# Nanobody variants against a plasmid stabilization protein

The target was a plasmid stabilization protein from Pseudomonadota.

Target sequence: MNYRIRFHPLVARDLDAIARWILDYAGPDAAARKLGEIEAAIATLKAMPHKGSLRDEIAPGLRAIPAGRKAVIAFVVDDDQREVLIYAVTYGGADWAMRSSARSR

Starting nanobody, numbered sequentially: EVQLVESGGGLVQPGRSLTLSCAASGFVLVILGSGWYRQAPGKQRELVAAILLGETAGADSVKGRFTISRDNAKNSIYLQMNSLRPEDTALYYCARLGQGGDDEYGVWGQGTQVTVSS

The predicted pose of the binder on its target:
């Protein structure tokens, strides 16, 4: 059975900023490709929610996976509700650990 | 500036098809769940189709007849409406879905009118 994906409210801000940055830097085709990589990585968590390295020191149950070369998706898994909560999406070396810690509280 | 523009509505006969389009600017429409709503005269606005992470869902009243799709490069979603019925007559809107299905998200366009009559 697949897990349901939920997003922390601030992930919309993460994605909007990433899209604007890539659009300005590399144009609409590059932005679409990179956002597609992020979406594809998030979608794998529906069937494989326990991927990635476990980083309990940052926030309880926090996991992270890469999306392409430059993006990281940080999330936690609720096995009782069969849900994955995406805490943060970062691009280009932005501090996903800081964002995830701030958003887990 | 955040903006949504719906198009493709019109007057059609029952049993015919229409394709609606929605383009967004100033925000990402196509990853965080988005959908089509409709509002008929005298009724409340209802969600009729949604897409999230490549998966789609639709209201029971349109199941099997309406198909939502998207084009990430154009930051756009579409609604293919087949086998239209008079009860599908409504003003149709697109929007990004809130977490947990909240349809009061902040940005609405003017909508596009679909009228189905014999």

All structures and outcomes were computed predictions, not laboratory measurements.

## Round 1: leucine 32 to glutamate

Leu32, in the binder's CDR1, lay against target Phe7, Ala12 and Leu15. With glutamate in its place, the modelled interface deteriorated, and the starting design remained the baseline. The variant could not be placed reliably, probably because a charge suited this nonpolar patch poorly.

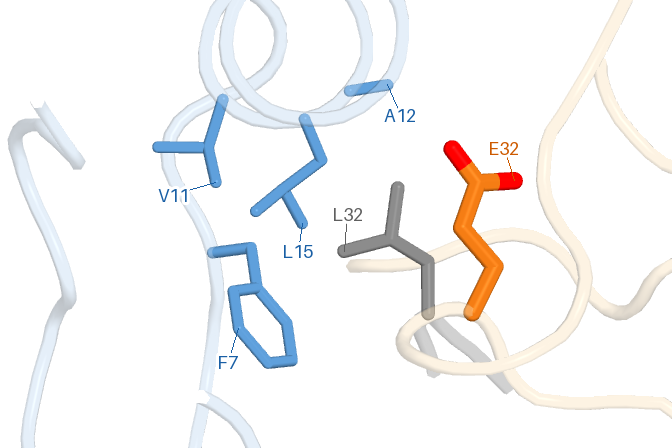
Leucine 32 (gray) to glutamate (orange), with target Phe7, Val11, Ala12 and Leu15 in blue. The close-ups each come from a single predicted structure, whose polar contacts are dashed; the description keeps to bonds found in a majority of the models.

## Round 2: leucine 53 to lysine

Lysine replaced CDR2 Leu53, which touched target Ile5, Glu39 and Ile42 and made a backbone hydrogen bond to Lys46. The modelled interface deteriorated, so leucine stayed. No dependable pose emerged; a positive charge may have been unwelcome beside the target's isoleucines and Lys46.

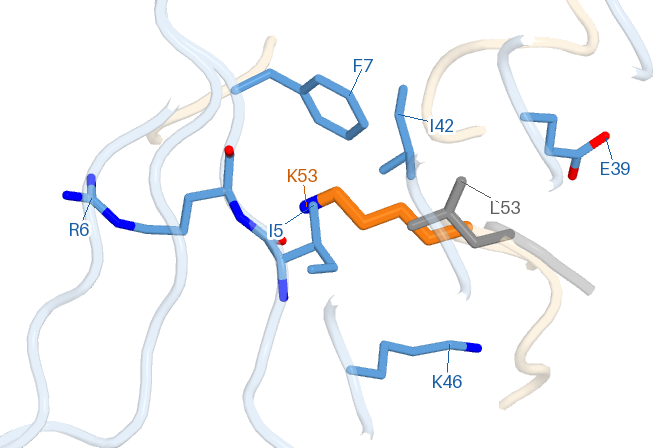
Leucine 53 to lysine, overlaid on the baseline pose, with target Ile5, Glu39, Ile42 and Lys46.

## Round 3: valine 28 to threonine

CDR1 Val28, which made a backbone hydrogen bond to target Asp16, became threonine. The modelled interface improved greatly, and this variant became the baseline. Thr28 kept the bond and packed against target Leu15 and Ala19. Binder Val30 also gained contact with target Leu35, and binder Ile31 with target Phe7 and Ile38. Exchanging a methyl for a hydroxyl within the same compact, branched shape may have seated the loop better.

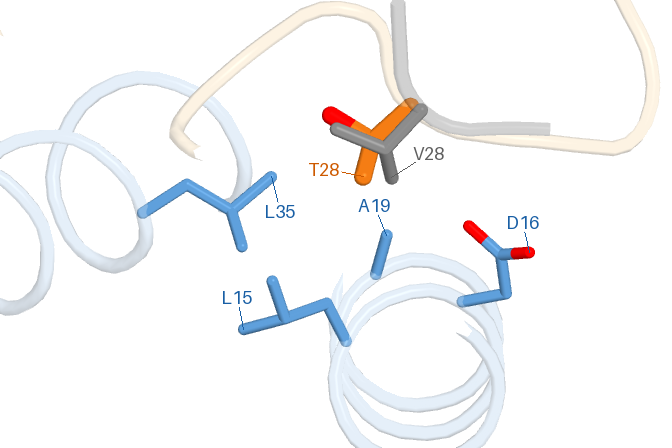
Valine 28 to threonine, with target Leu15, Asp16, Ala19 and Leu35.

## Round 4: isoleucine 31 to serine

Serine was tried in place of CDR1 Ile31, which contacted target Phe7, Leu15, Ile38 and Glu39, with a backbone hydrogen bond to the last. The modelled interface deteriorated sharply, and the edit was dropped. The pose became uncertain, plausibly because small, polar serine left a hydrophobic space unfilled.

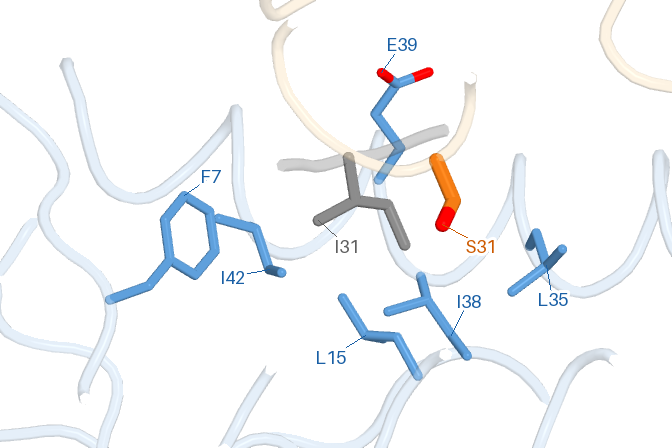
Isoleucine 31 to serine, overlaid on the baseline pose, with target Phe7, Leu15, Ile38 and Glu39.

## Round 5: threonine 28 to leucine

Binder Thr28, resting on target Leu15 and Ala19 and bonded to Asp16, was changed to leucine. A large deterioration of the modelled interface followed, and threonine stayed. No reliable arrangement was predicted, suggesting that leucine was too bulky this close to the target helix.

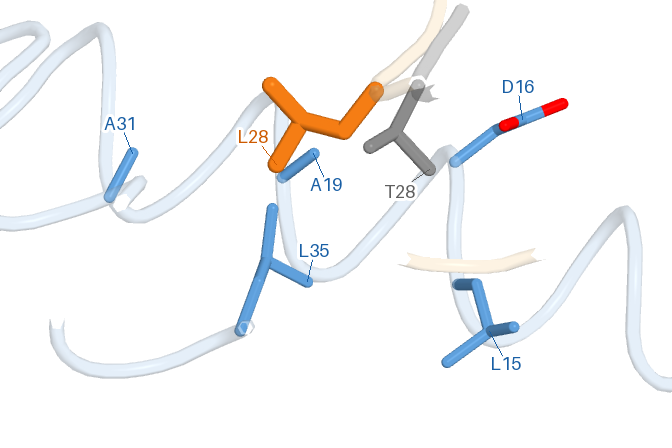
Threonine 28 to leucine, overlaid on the baseline pose, with target Leu15, Asp16 and Ala19.

## Round 6: leucine 52 to arginine

CDR2 Leu52 only grazed target Phe7. With arginine there, the modelled interface improved, and the edit was carried forward. Arg52 hydrogen-bonded to the backbone of target Ile5, while binder Leu53 picked up contact with target Phe7 and regained its backbone bond to Lys46. The larger side chain probably reached the target's strand more readily.

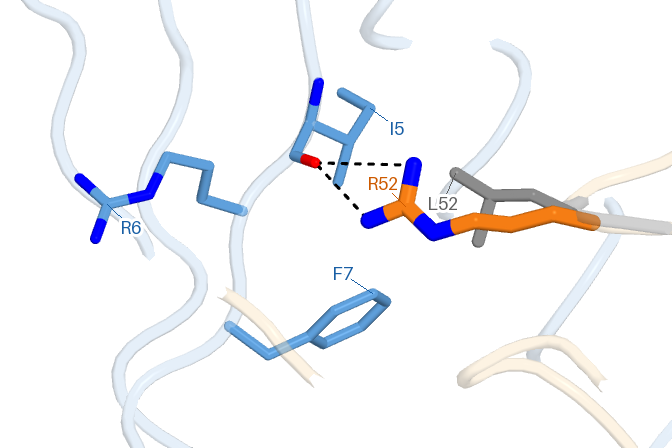
Leucine 52 to arginine, with target Ile5, Arg6 and Phe7.

## Round 7: isoleucine 31 to leucine

Binder Ile31 sat among target Phe7, Leu15, Leu35, Ile38 and Glu39. When it became leucine, the modelled interface deteriorated, leaving the baseline as it was. Leu31 lost Phe7, Leu35 and the backbone bond to Glu39. Binder Thr28 also lost target Ala19, and binder Leu53 and Gln99 lost target Phe7. Because the two side chains are isomers, shape seemed to matter beyond hydrophobicity.

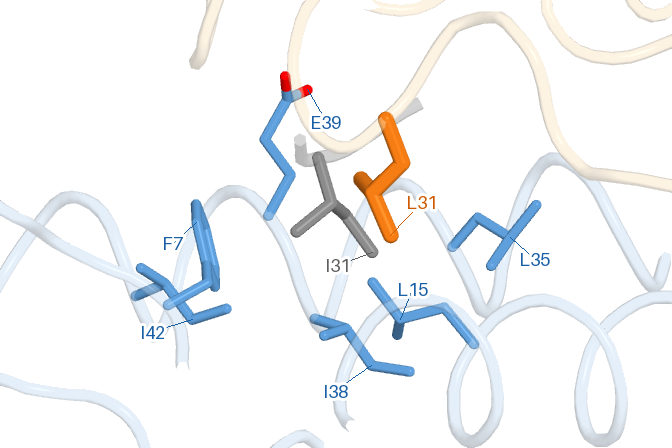
Isoleucine 31 to leucine, with target Phe7, Leu15, Leu35, Ile38 and Glu39.

## Round 8: leucine 53 to proline

Proline replaced binder Leu53, then touching target Ile5, Phe7 and Ile42 and bonded to Lys46. The modelled interface deteriorated severely, and the edit was discarded. Pro53 met target Phe7, Glu39, Ile42 and Ala43 but lost Ile5 and the Lys46 bond. Although binder Gln99 gained a hydrogen bond to the backbone of target Phe7, CDR1 lost packing on target Ala19 and Leu35 and its bond to Glu39. Proline's rigid ring may have reshaped CDR2 and shifted the binder.

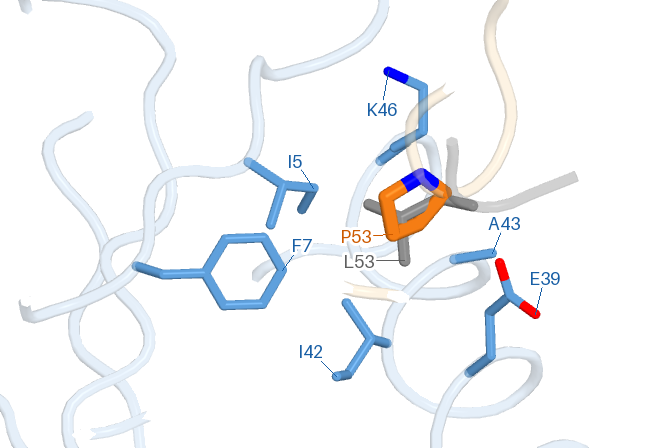
Leucine 53 to proline, with target Ile5, Phe7, Ile42 and Lys46.

## Round 9: glycine 58 to tyrosine

CDR2 Gly58, which had no consistent target contact, became tyrosine. The modelled interface was essentially unchanged, and the baseline stood. Tyrosine found no stable partner either, presumably lying outside the interface.

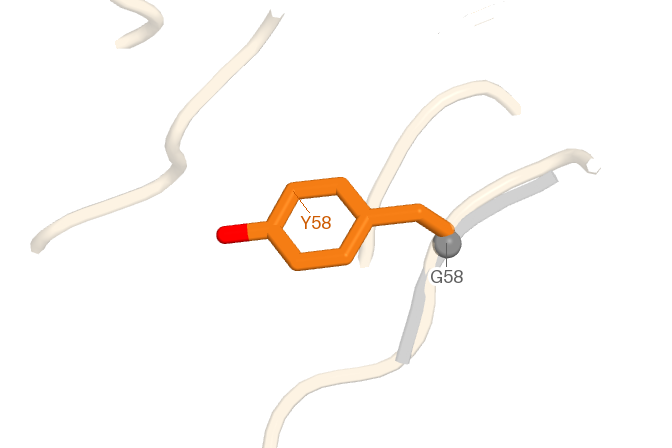
Glycine 58 to tyrosine, with no target residue near enough to draw.

## Round 10: arginine 96 to phenylalanine

CDR3 Arg96 formed a salt bridge with target Asp16. On its replacement by phenylalanine, the modelled interface deteriorated greatly, so arginine was retained. Phe96 made no lasting contact. Binder Thr28 lost target Leu15 and Asp16, and a backbone bond to target Glu39 came from binder Leu53 instead of Ile31. The charge pair probably helped hold CDR1 in position.

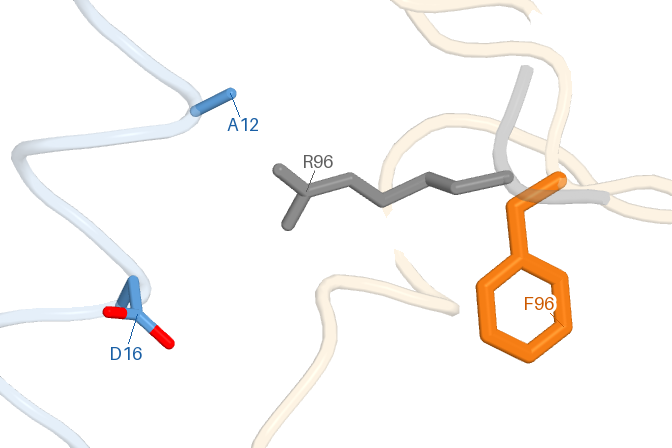
Arginine 96 to phenylalanine, with target Ala12 and Asp16.

## Round 11: phenylalanine 27 to glycine

Glycine replaced CDR1 Phe27, which merely brushed target Asp16. The modelled interface improved, giving a new baseline. Gly27 lightly touched target Asp16 and Ala19, and binder Ile31 lost its backbone bond to target Glu39. These contacts did not explain the gain.

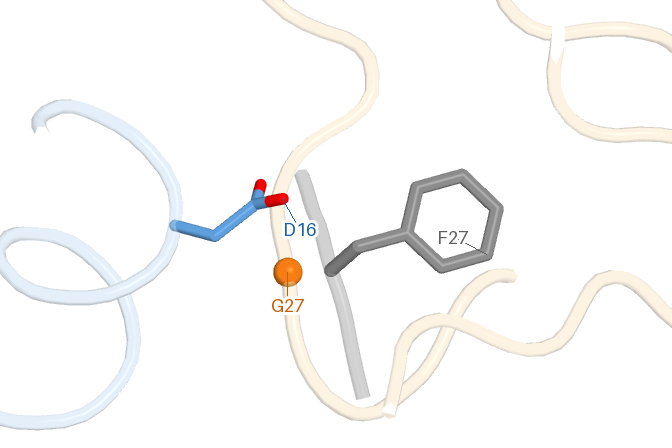
Phenylalanine 27 to glycine, with target Asp16.

## Round 12: glycine 26 to glutamine

CDR1 Gly26, hydrogen-bonded through its backbone to target Arg20, became glutamine. The modelled interface held about level, and the edit was not adopted. Gln26 made the same bond, which apparently needed no particular side chain.

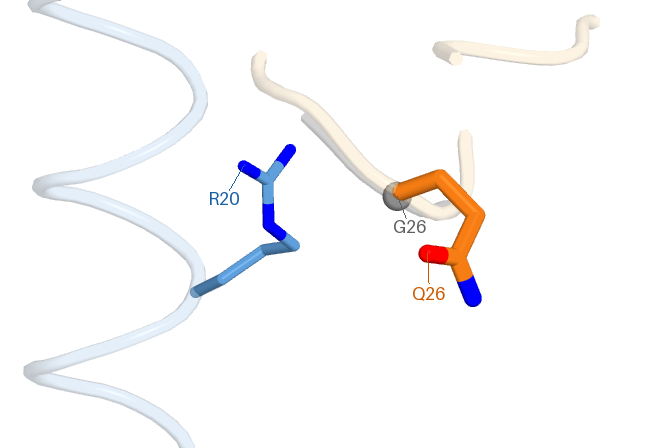
Glycine 26 to glutamine, with target Arg20.

## Round 13: leucine 53 to tyrosine

Binder Leu53, now packed against target Ile5, Ile42 and Lys46, was exchanged for tyrosine. The modelled interface deteriorated, and leucine remained. Tyr53 added target Glu39 and Ala43, and its backbone bond moved from Lys46 to Glu39. The ring touched more of the target but perhaps fitted less comfortably.

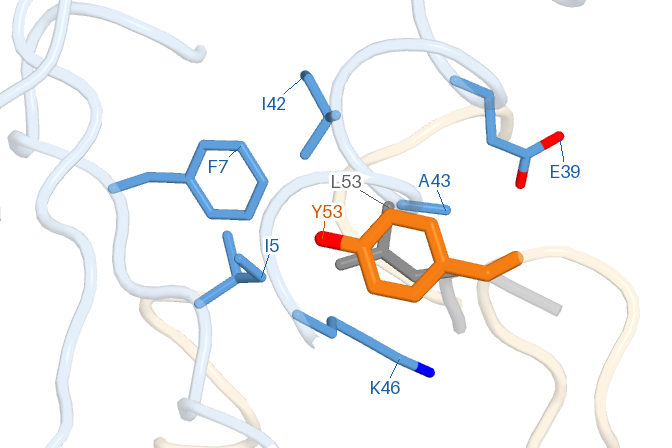
Leucine 53 to tyrosine, with target Ile5, Glu39, Ile42, Ala43 and Lys46.

## Round 14: threonine 28 to aspartate

Aspartate replaced binder Thr28, which contacted target Leu15, Asp16 and Ala19. The modelled interface deteriorated, and the baseline was kept. Asp28 retained Leu15 and the backbone bond to Asp16 but lost Ala19, while binder Val30 lost target Leu35. Repulsion from target Asp16 may have displaced the loop.

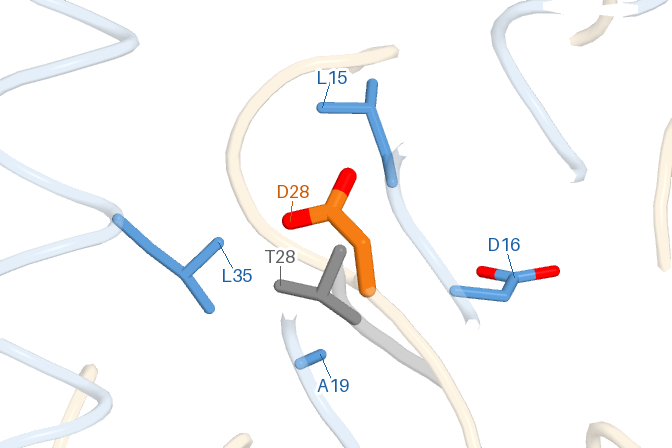
Threonine 28 to aspartate, with target Leu15, Asp16, Ala19 and Leu35.

## Round 15: threonine 28 to asparagine

Binder Thr28, with the same contacts, was next changed to asparagine. The modelled interface deteriorated steeply, and threonine again stayed. Asn28 added a hydrogen bond to target Asp16 but no longer packed against Leu15 or Ala19. The extra bond apparently could not replace threonine's close fit.

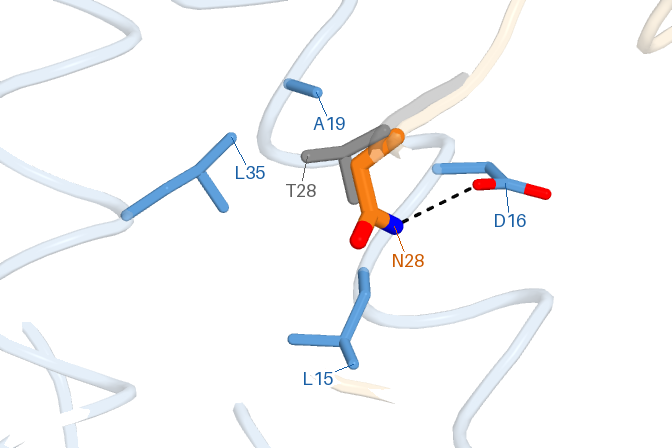
Threonine 28 to asparagine, with target Leu15, Asp16 and Ala19.

## Round 16: leucine 32 to phenylalanine

Binder Leu32 still lay against target Phe7, Ala12 and Leu15. With phenylalanine there, the modelled interface deteriorated, and the edit was set aside. Phe32 kept those partners and added target Val11, so lost contacts were not the explanation; the ring may have crowded the patch.

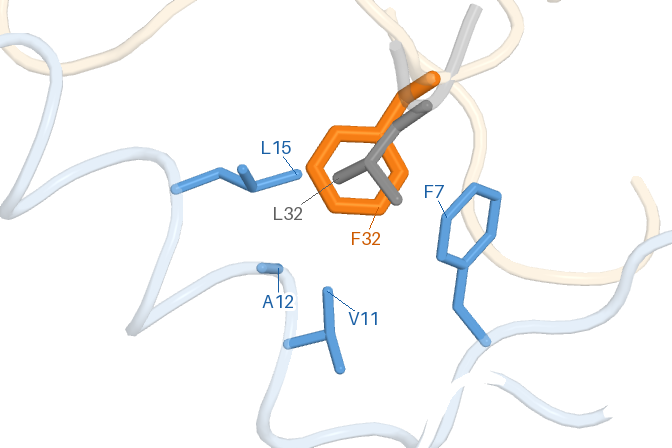
Leucine 32 to phenylalanine, with target Phe7, Val11, Ala12 and Leu15.

## Round 17: arginine 52 to phenylalanine

Binder Arg52, bonded to the backbone of target Ile5, became phenylalanine. The modelled interface changed little, and arginine stayed in the baseline. Phe52 packed against target Phe7 instead, suggesting that aromatic contact with the strand could substitute for the hydrogen bond.

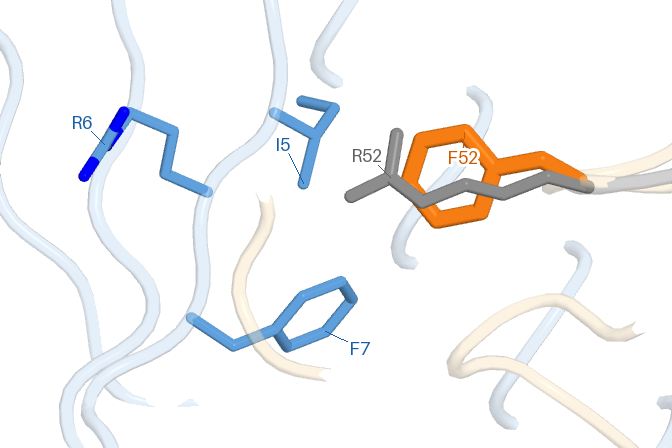
Arginine 52 to phenylalanine, with target Ile5, Arg6 and Phe7.

## The combined edits at positions 27, 28 and 52

The best design carried phenylalanine 27 to glycine, valine 28 to threonine and leucine 52 to arginine. Its modelled interface was confidently predicted and greatly improved over the start.

Final sequence: EVQLVESGGGLVQPGRSLTLSCAASGGTLVILGSGWYRQAPGKQRELVAAIRLGETAGADSVKGRFTISRDNAKNSIYLQMNSLRPEDTALYYCARLGQGGDDEYGVWGQGTQVTVSS

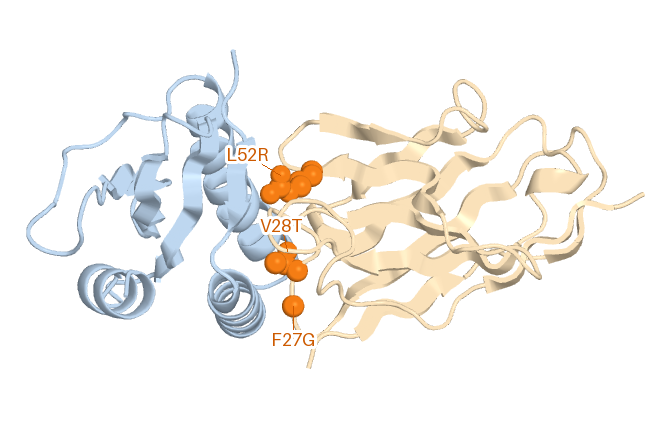
The final complex, with the target pale blue, the binder pale orange and the changed side chains as orange spheres.

The predictions favored a binder with a closely fitted aliphatic core: Ile31 and Leu32 on the hydrophobic surface around target Phe7 and Leu15, and Leu53 against target Ile5 and Ile42. Threonine was preferred at binder position 28, glycine over phenylalanine at 27, and a side chain able to reach the target's strand, arginine or phenylalanine, at 52. Binder positions 26 and 58 tolerated the edits tried.

Around that core, the predictions favored keeping the salt bridge from binder Arg96 to target Asp16. Binder Glu55 and Arg70 paired with target Lys46 and Glu39, respectively, but were never varied. The predictions disfavored charge, aromatic bulk, proline, serine or altered branching where these were tried in the core, as well as longer side chains at position 28, even when an edit added contacts.